The target was the UPF0250 protein PputGB1_4855 from Pseudomonas putida: MSEPDVKSHKIEFPCDDYPIKVIGDTVVGFKDTVIEILSKHAKVDLSTLAERQSKEGKYTTVQLHIVAESENQLHDINSALRATGIVKMVL

The starting antibody Fv, numbered sequentially along each chain, was: VH: QVQLVQSGAEVKKPGSSVKVSCKASGGSTSNAFISWVRQAPGQGLEYLGYIALESGNKRYNQKFKGRVTITADKSTSTAYMELSSLRSEDTAVYYCAREDQLSEDNPGLDYWGQGTMVTVSS VL: DVVMTQSPLSLPVTLGQPASISCRSSQSLVNKRGNTSLYWFQQRPGQSPRRLIYKVSNRASGVPDRFSGSGSGTDFTLKISRVEAEDVGVYYCMQDLNGLATFGQGTKLEIK

Co-folded model of the target and the binder:
Amino acid sequence: MSEPDVKSHKIEFPCDDYPIKVIGDTVVGFKDTVIEILSKHAKVDLSTLAERQSKEGKYTTVQLHIVAESENQLHDINSALRATGIVKMVL
Amino acid sequence: QVQLVQSGAEVKKPGSSVKVSCKASGGSTSNAFISWVRQAPGQGLEYLGYIALESGNKRYNQKFKGRVTITADKSTSTAYMELSSLRSEDTAVYYCAREDQLSEDNPGLDYWGQGTMVTVSS
Amino acid sequence: DVVMTQSPLSLPVTLGQPASISCRSSQSLVNKRGNTSLYWFQQRPGQSPRRLIYKVSNRASGVPDRFSGSGSGTDFTLKISRVEAEDVGVYYCMQDLNGLATFGQGTKLEIK
């Protein structure tokens, strides 16, 4: 067995309607950056795009539904989003 | 202008493998997904799977899982489709086709390669 | 898998007359957000397929307005209001609701 243990939760792949939430600093272009990264990794449903700010306006949340194909895909997405330096959490 | 240019025709023996290339150029290629579709002589279109050029994320039609391998080289914006354990029934024109994930007005397979004839004969 | 069934499979038409091609899916093509993943393609003799219609009724760039798409749920139609000689070829419907596409069998349009 070469694959390391990941989360105990099981996601059945492919998941054709996977909601992904990206929370980060409220900066110009945050939404567009998230969409660009997600669209390089997955088939996205742009009609599902939602954006909102925290009550204090410090953080912005972008949500989009994607086709989730594998755990490696989700890990790569997380890594790419965090590499931007403006993403705080990926759910 | 978006272009998809495929490698040339191939003649193969049963039991061998074939690898077809598809180079994408023009327009934005970083958000492109490349699909592979085949068409046997006189027959309809049959979908094989797709790959995201930038990330390498891919998905296969279950019918071909285990025999088809789709890969990409993002540095050259090229996708590849390899079909193994070839049979005479695999004789077909193999097409690549593009979908751009950022285009709300252009979803689906909006540009197609010229096709690559693969003939499997003994 | 979503099965796409076209009718007719062969469609001889007189020049200048209308043509209509039906496509039926084995399940609804409406996603959870209300969008319908149904496309039409044209393949002229000896050529690669060309997208005509996306999302049921939207004409792709460069497609003449004599082509129109309609339908909902599981039943869809491609219409050509006045058939021209350049319209000879095979027409395919396609769905990609869950990311993997499937095609109808094709409808061969010929001038009689």

Structures and binding effects alike came from a computer model, and neither was measured.

## Round 1: VL Asn35

For the VL Asn35 to Ser variant, binding to the target was predicted to persist essentially unchanged. This CDR-L1 asparagine had hydrogen-bonded to target Ser47, whereas the shorter serine made no lasting contact. The bond apparently contributed little, and the starting sequence remained the working design.

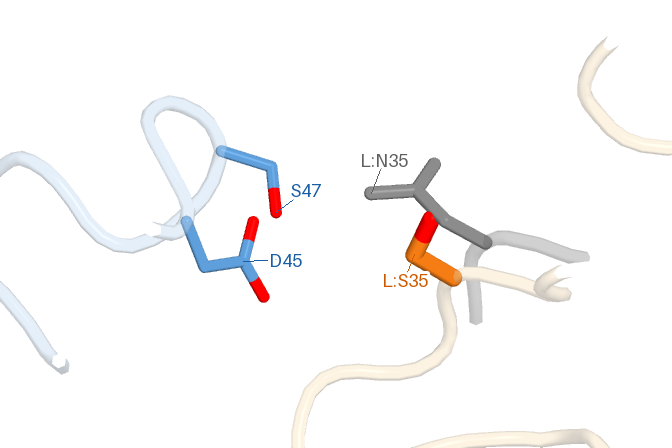
VL Asn35 to Ser, with the old side chain in gray, the new one in orange, and target Asp45 and Ser47 in blue. The close-ups each come from a single predicted structure, whose polar contacts are dashed; the description keeps to bonds found in a majority of the models.

## Round 2: VH Asn31 and VL Lys32

VH Asn31 to Ser with VL Lys32 to Ser: no real change in predicted binding. In CDR-H1, Asn31 had hydrogen-bonded to target Ser39 and the backbone of target Glu36, while serine simply rested against Ser39. In CDR-L1, Lys32 gave up packing and a salt bridge with target Asp17, leaving a hydrogen bond from serine. VH Arg59 also lost its salt bridge to target Asp16. These polar contacts seemed replaceable, but neither mutation was kept.

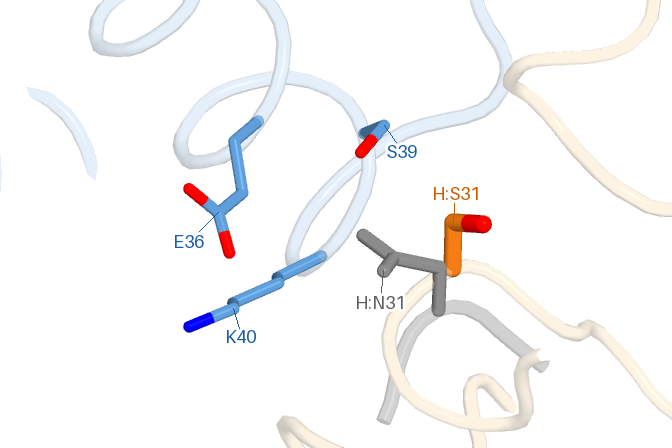
VH Asn31 to Ser, beside target Glu36, Ser39 and Lys40.

## Round 3: VH Ser55 and Leu102

Together, the VH Ser55 to Gly and VH Leu102 to Trp mutations severely compromised predicted affinity. Ser55 in CDR-H2 had hydrogen-bonded to the backbone of target Lys40 and touched target His41, while Leu102 in CDR-H3 lay against target Ser39. The variant could not be placed reliably on the target. Glycine may have loosened its loop, or tryptophan may have crowded the target helix. Both were discarded.

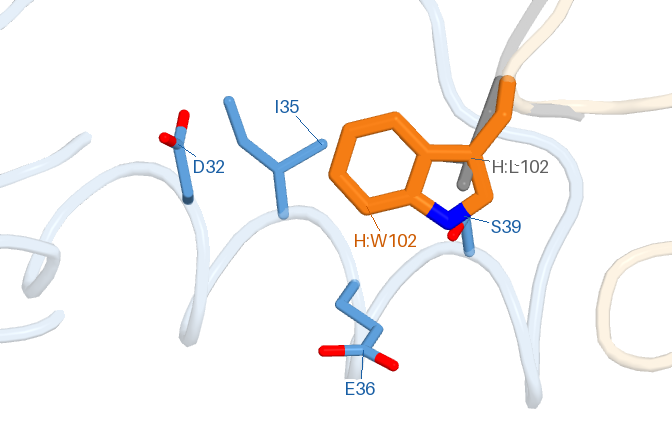
VH Leu102 to Trp, near target Asp32, Ile35, Glu36 and Ser39.

## Round 4: VH Gln101

The computed verdict on VH Gln101 to Met was essentially unchanged binding. This CDR-H3 glutamine had packed against target Ser39 and Lys43 and hydrogen-bonded to the backbone of target Val44. Methionine, similarly long and flexible, preserved the packing without the bond, suggesting that fit mattered more here than polarity. The working design retained glutamine.

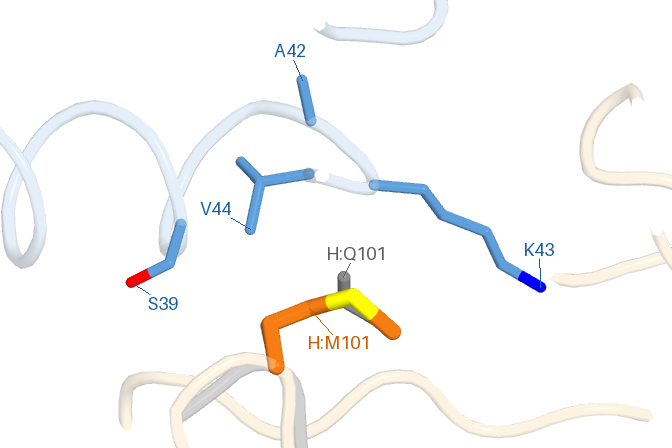
VH Gln101 to Met, with target Ser39, Ala42, Lys43 and Val44.

## Round 5: VH Asn31 and Gln101

Within the binder, changing VH Asn31 to Tyr and VH Gln101 to Tyr sharply decreased its predicted affinity. Both original residues had contacted target Ser39, and no dependable complex emerged after their replacement. Two aromatic rings may have been too bulky for this stretch of helix, although neither was tested alone. The pair was dropped.

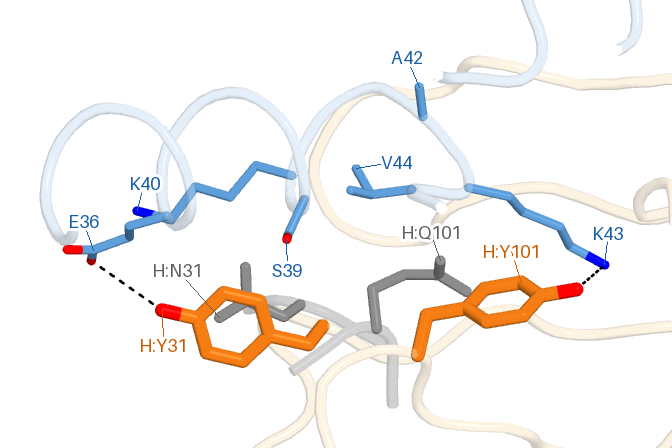
VH Asn31 to Tyr and VH Gln101 to Tyr, around target Glu36, Ser39, Lys43 and Val44.

## Round 6: VH Arg59

For the VH Arg59 to Phe variant, modelled binding deteriorated greatly. This CDR-H2 arginine had leaned on target Pro14 and formed a salt bridge with target Asp16. The variant's position was uncertain, but a rigid, uncharged ring plausibly lacked the reach and charge suited to this acidic patch. Arginine stayed.

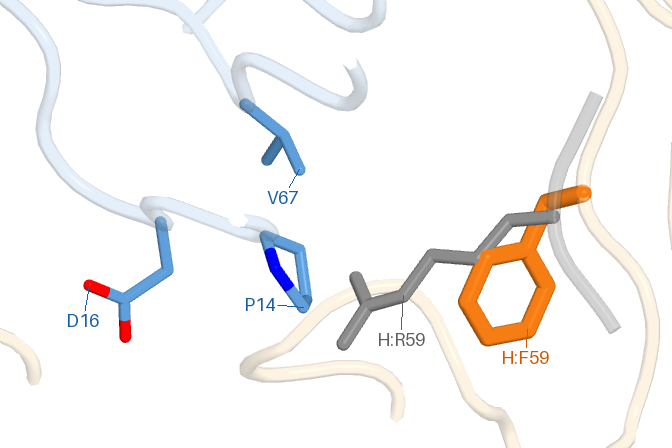
VH Arg59 to Phe, beside target Pro14, Asp16 and Val67.

## Round 7: VH Asn31 and Glu99

VH Asn31 to Ser with VH Glu99 to Trp: about the same predicted binding. Ser31 only grazed target Ser39. In CDR-H3, Glu99 surrendered its salt bridge to target Lys43, and tryptophan found no stable partner. VH Tyr50 also stopped packing against that lysine.

However, VL Asp96 took over the salt bridge, and VH Gln101 gained hydrogen bonds to the backbone of target Ser39 and Ala42. This rearrangement probably offset the losses, so a neutral result did not mean an untouched interface. Neither mutation was carried forward.

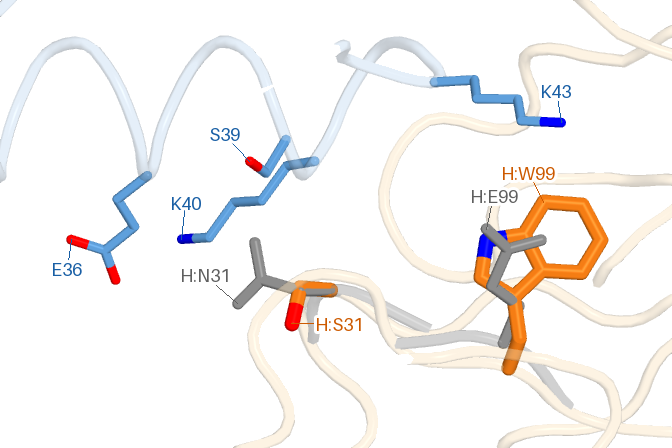
VH Asn31 to Ser and VH Glu99 to Trp, with target Glu36, Ser39, Lys40 and Lys43.

## Round 8: VH Arg59 and VL Asn98

The VH Arg59 to Tyr and VL Asn98 to Lys mutations compromised predicted affinity. Arg59 and Asn98, the latter in CDR-L3, had both contacted target Asp16, and the variant gave no trustworthy structure. A new positive charge nearby apparently could not stand in for the arginine, though the lysine's own effect was unresolved. Both were set aside.

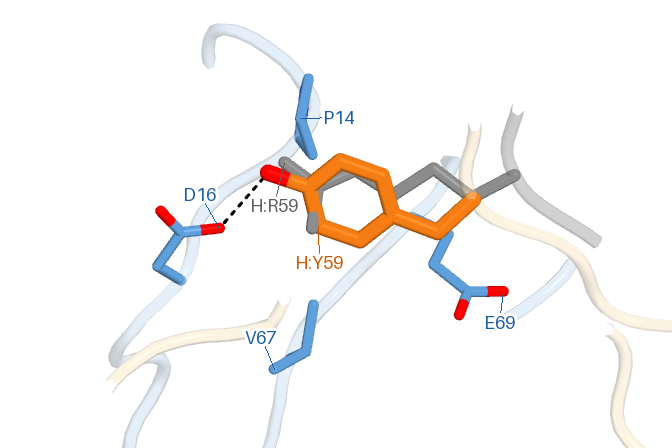
VH Arg59 to Tyr, near target Pro14, Asp16, Val67 and Glu69.

## Round 9: VH Arg59 and VL Asn31

The verdict on VH Arg59 to Ile with VL Asn31 to Ile was reduced predicted binding. Arg59 had paired with target Asp16, and VL Asn31 in CDR-L1 had hydrogen-bonded to target Asp45. The new contacts could not be established, but isoleucine offered neither charge nor a side-chain hydrogen bond, so both aspartates may have lost a polar partner. The working design stood.

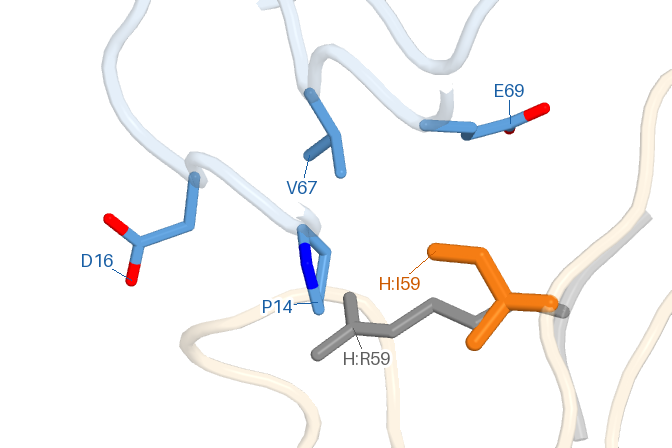
VH Arg59 to Ile, near target Pro14, Asp16, Val67 and Glu69.

## Round 10: VH Phe33 and Glu104

Changing VH Phe33 to Gln and VH Glu104 to Lys greatly decreased the binder's computed affinity. Phe33 in CDR-H1 had covered target Ala42 and Lys43, and Glu104 in CDR-H3 had touched target Leu46. The model settled on no convincing arrangement. Loss of the aromatic surface was one plausible cause and the charge reversal another, and neither mutation was retained.

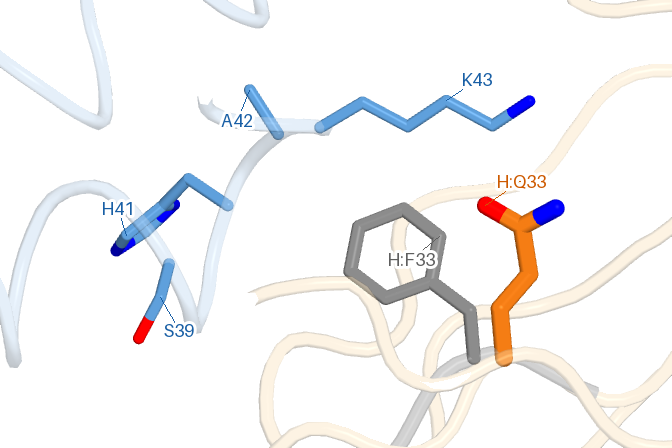
VH Phe33 to Gln, with target Ser39, His41, Ala42 and Lys43.

## Round 11: VL Asn98 and Gly99

For the variant carrying VL Asn98 to Ser and VL Gly99 to Asn, binding was predicted to improve. In CDR-L3, Asn98 had packed against target Asp16, and the Gly99 backbone had hydrogen-bonded to target Lys43. Both new residues merely brushed Asp16, and VL Lys32 lost its packing against target Asp17. These contacts did not explain the gain. Both mutations entered the working design.

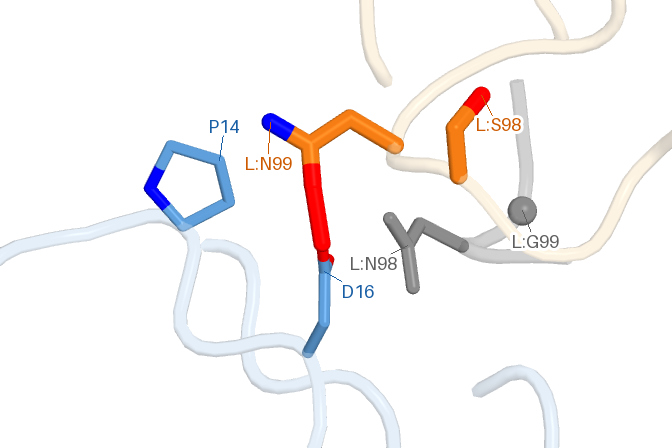
VL Asn98 to Ser and VL Gly99 to Asn near target Pro14 and Asp16, with the old binder laid onto the new pose.

## Round 12: VH Tyr50

VH Tyr50 to Asp: a far worse binder in the prediction. This CDR-H2 tyrosine had packed against target Lys43 and Glu69 and hydrogen-bonded to the latter. No reliable binding mode was found for the variant. Aspartate removed the ring and probably brought a repelling negative charge near Glu69, so tyrosine stayed.

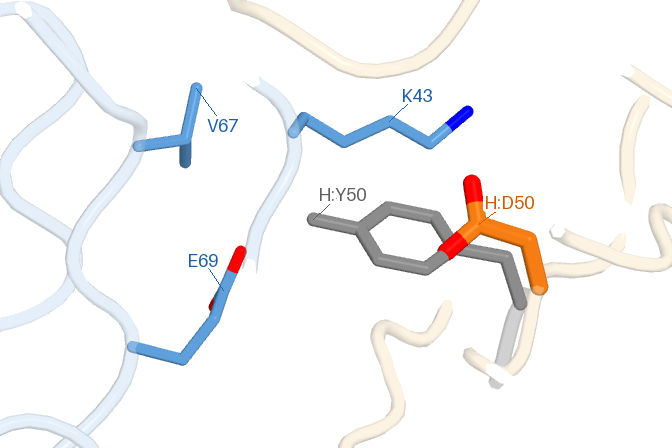
VH Tyr50 to Asp, beside target Lys43, Val67 and Glu69.

## Round 13: VH Asn31 and VL Leu97

The VH Asn31 to Thr and VL Leu97 to Val mutations boosted predicted affinity. Thr31 traded the asparagine's hydrogen bonds for packing against target Ser39 and Lys40, where its compact, branched side chain may have fitted the helix better. VL position 97 in CDR-L3 made no persistent target contact before or after, but could have influenced loop shape. Credit belonged to the pair, and both were carried forward.

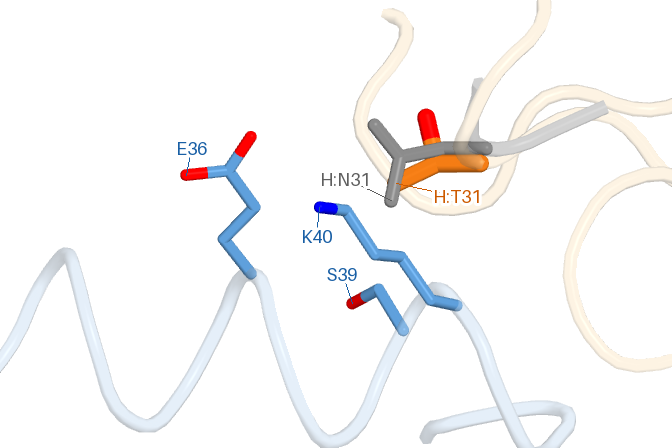
VH Asn31 to Thr, with target Glu36, Ser39 and Lys40.

## Round 14: VH Phe33 and Tyr50

The modelled verdict on VH Phe33 to Met with VH Tyr50 to Val was greatly reduced binding. Both rings had lain against target Lys43, with Phe33 also reaching target Ala42 and Tyr50 target Glu69. The variant could not be positioned with confidence. Hydrophobic character alone seemed insufficient to replace the rings and the tyrosine hydroxyl, and the pair was rejected.

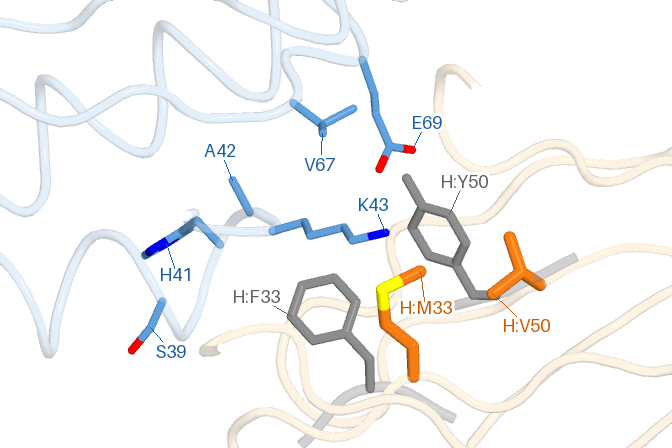
VH Phe33 to Met and VH Tyr50 to Val, around target Ala42, Lys43, Val67 and Glu69.

## Round 15: VH Thr31 and VL Asn99

Within the binder, changing VH Thr31 to Ser and VL Asn99 to Phe decreased its expected affinity. Serine held on to target Ser39 but lost target Lys40. VL Asn99 by now rested against target Lys43 and Val67, and phenylalanine added target Asp16 to these.

Packing against target Glu69 passed from VH Tyr50 to VH Arg59, and VH Gln101 gained hydrogen bonds to the backbone of target Ser39 and Ala42. With gains alongside losses, the contacts gave no clear reason for the decline. Neither mutation was kept.

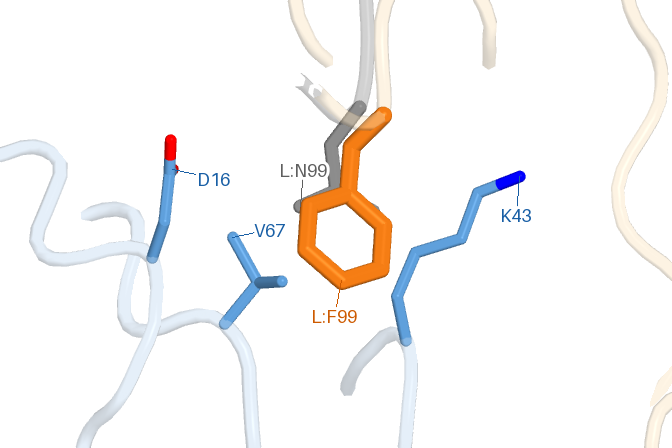
VL Asn99 to Phe, beside target Asp16, Lys43 and Val67.

## Round 16: VH Asn57

For the VH Asn57 to Thr variant, predicted binding improved. In CDR-H2, threonine preserved the hydrogen bond to the backbone of target His41 and the packing against target Gln73, while adding contact with target Glu69. Nearby, VH Arg59 gained packing and a salt bridge with that glutamate. The more compact side chain may have helped the arginine approach it. Thr57 joined the working design.

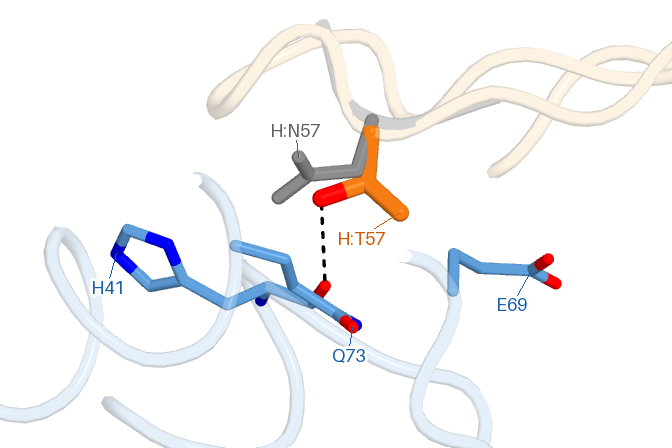
VH Asn57 to Thr, with target His41, Glu69 and Gln73.

## Round 17: VH Thr31

VH Thr31 to Ser: no appreciable change in computed binding. Serine again touched target Ser39 without reaching target Lys40, so threonine's methyl group appeared dispensable. In hindsight, this pointed to VL Phe99 as the likelier problem in round 15, although the background had since changed. Threonine was retained.

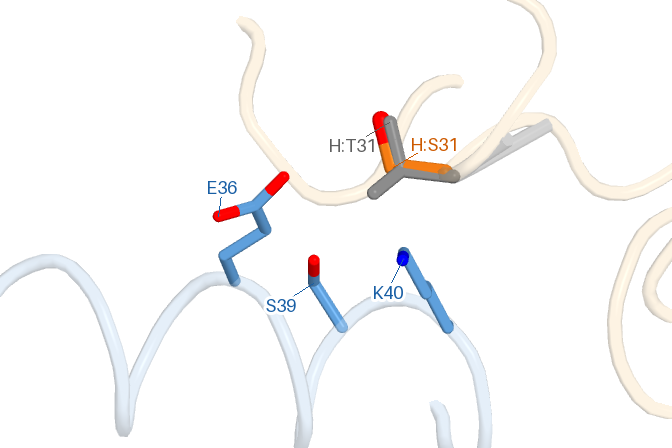
VH Thr31 to Ser, beside target Glu36, Ser39 and Lys40.

## The resulting design

The best design combined VH Asn31 to Thr and Asn57 to Thr with VL Leu97 to Val, Asn98 to Ser and Gly99 to Asn. It was predicted to bind far better than the start, with a confidently modelled interface.

Its sequence was: VH: QVQLVQSGAEVKKPGSSVKVSCKASGGSTSTAFISWVRQAPGQGLEYLGYIALESGTKRYNQKFKGRVTITADKSTSTAYMELSSLRSEDTAVYYCAREDQLSEDNPGLDYWGQGTMVTVSS VL: DVVMTQSPLSLPVTLGQPASISCRSSQSLVNKRGNTSLYWFQQRPGQSPRRLIYKVSNRASGVPDRFSGSGSGTDFTLKISRVEAEDVGVYYCMQDVSNLATFGQGTKLEIK

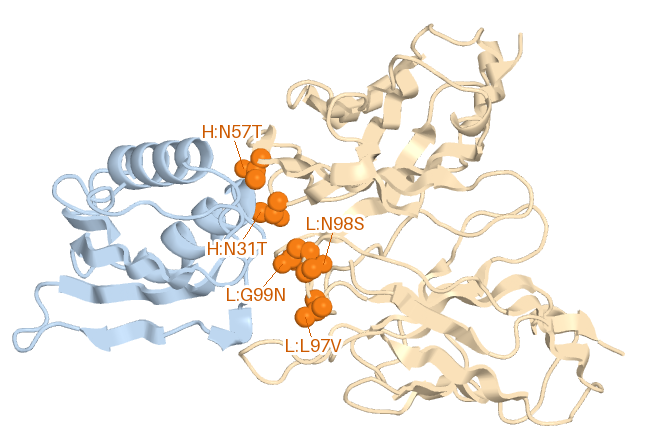
The whole final complex, with the target in pale blue, the binder in pale orange, and side chains that differ from the start as orange spheres.

The predictions favored an interface carried mainly by VH. Aromatic Phe33 and Tyr50 packed around target Lys43, which also had an acidic partner, VH Glu99 in the best design. Long, positive VH Arg59 paired with target Asp16 and Glu69, while small, hydroxyl-bearing VH Ser55 and Thr57 engaged the target backbone at Lys40 and His41. Near target Ser39, the model accepted threonine or serine at VH 31 and flexible glutamine or methionine at VH 101. In VL, it preferred Ser98 and Asn99 as a pair, while Val97 was only tested alongside VH Thr31.

The predictions argued against replacing VH Arg59 with an aromatic or aliphatic residue, or VH Tyr50 with aspartate. On the less certain evidence of paired mutations, they also discouraged removing the VH Phe33 ring and placing bulky aromatics at VH 31, 101 or 102, or at VL 99.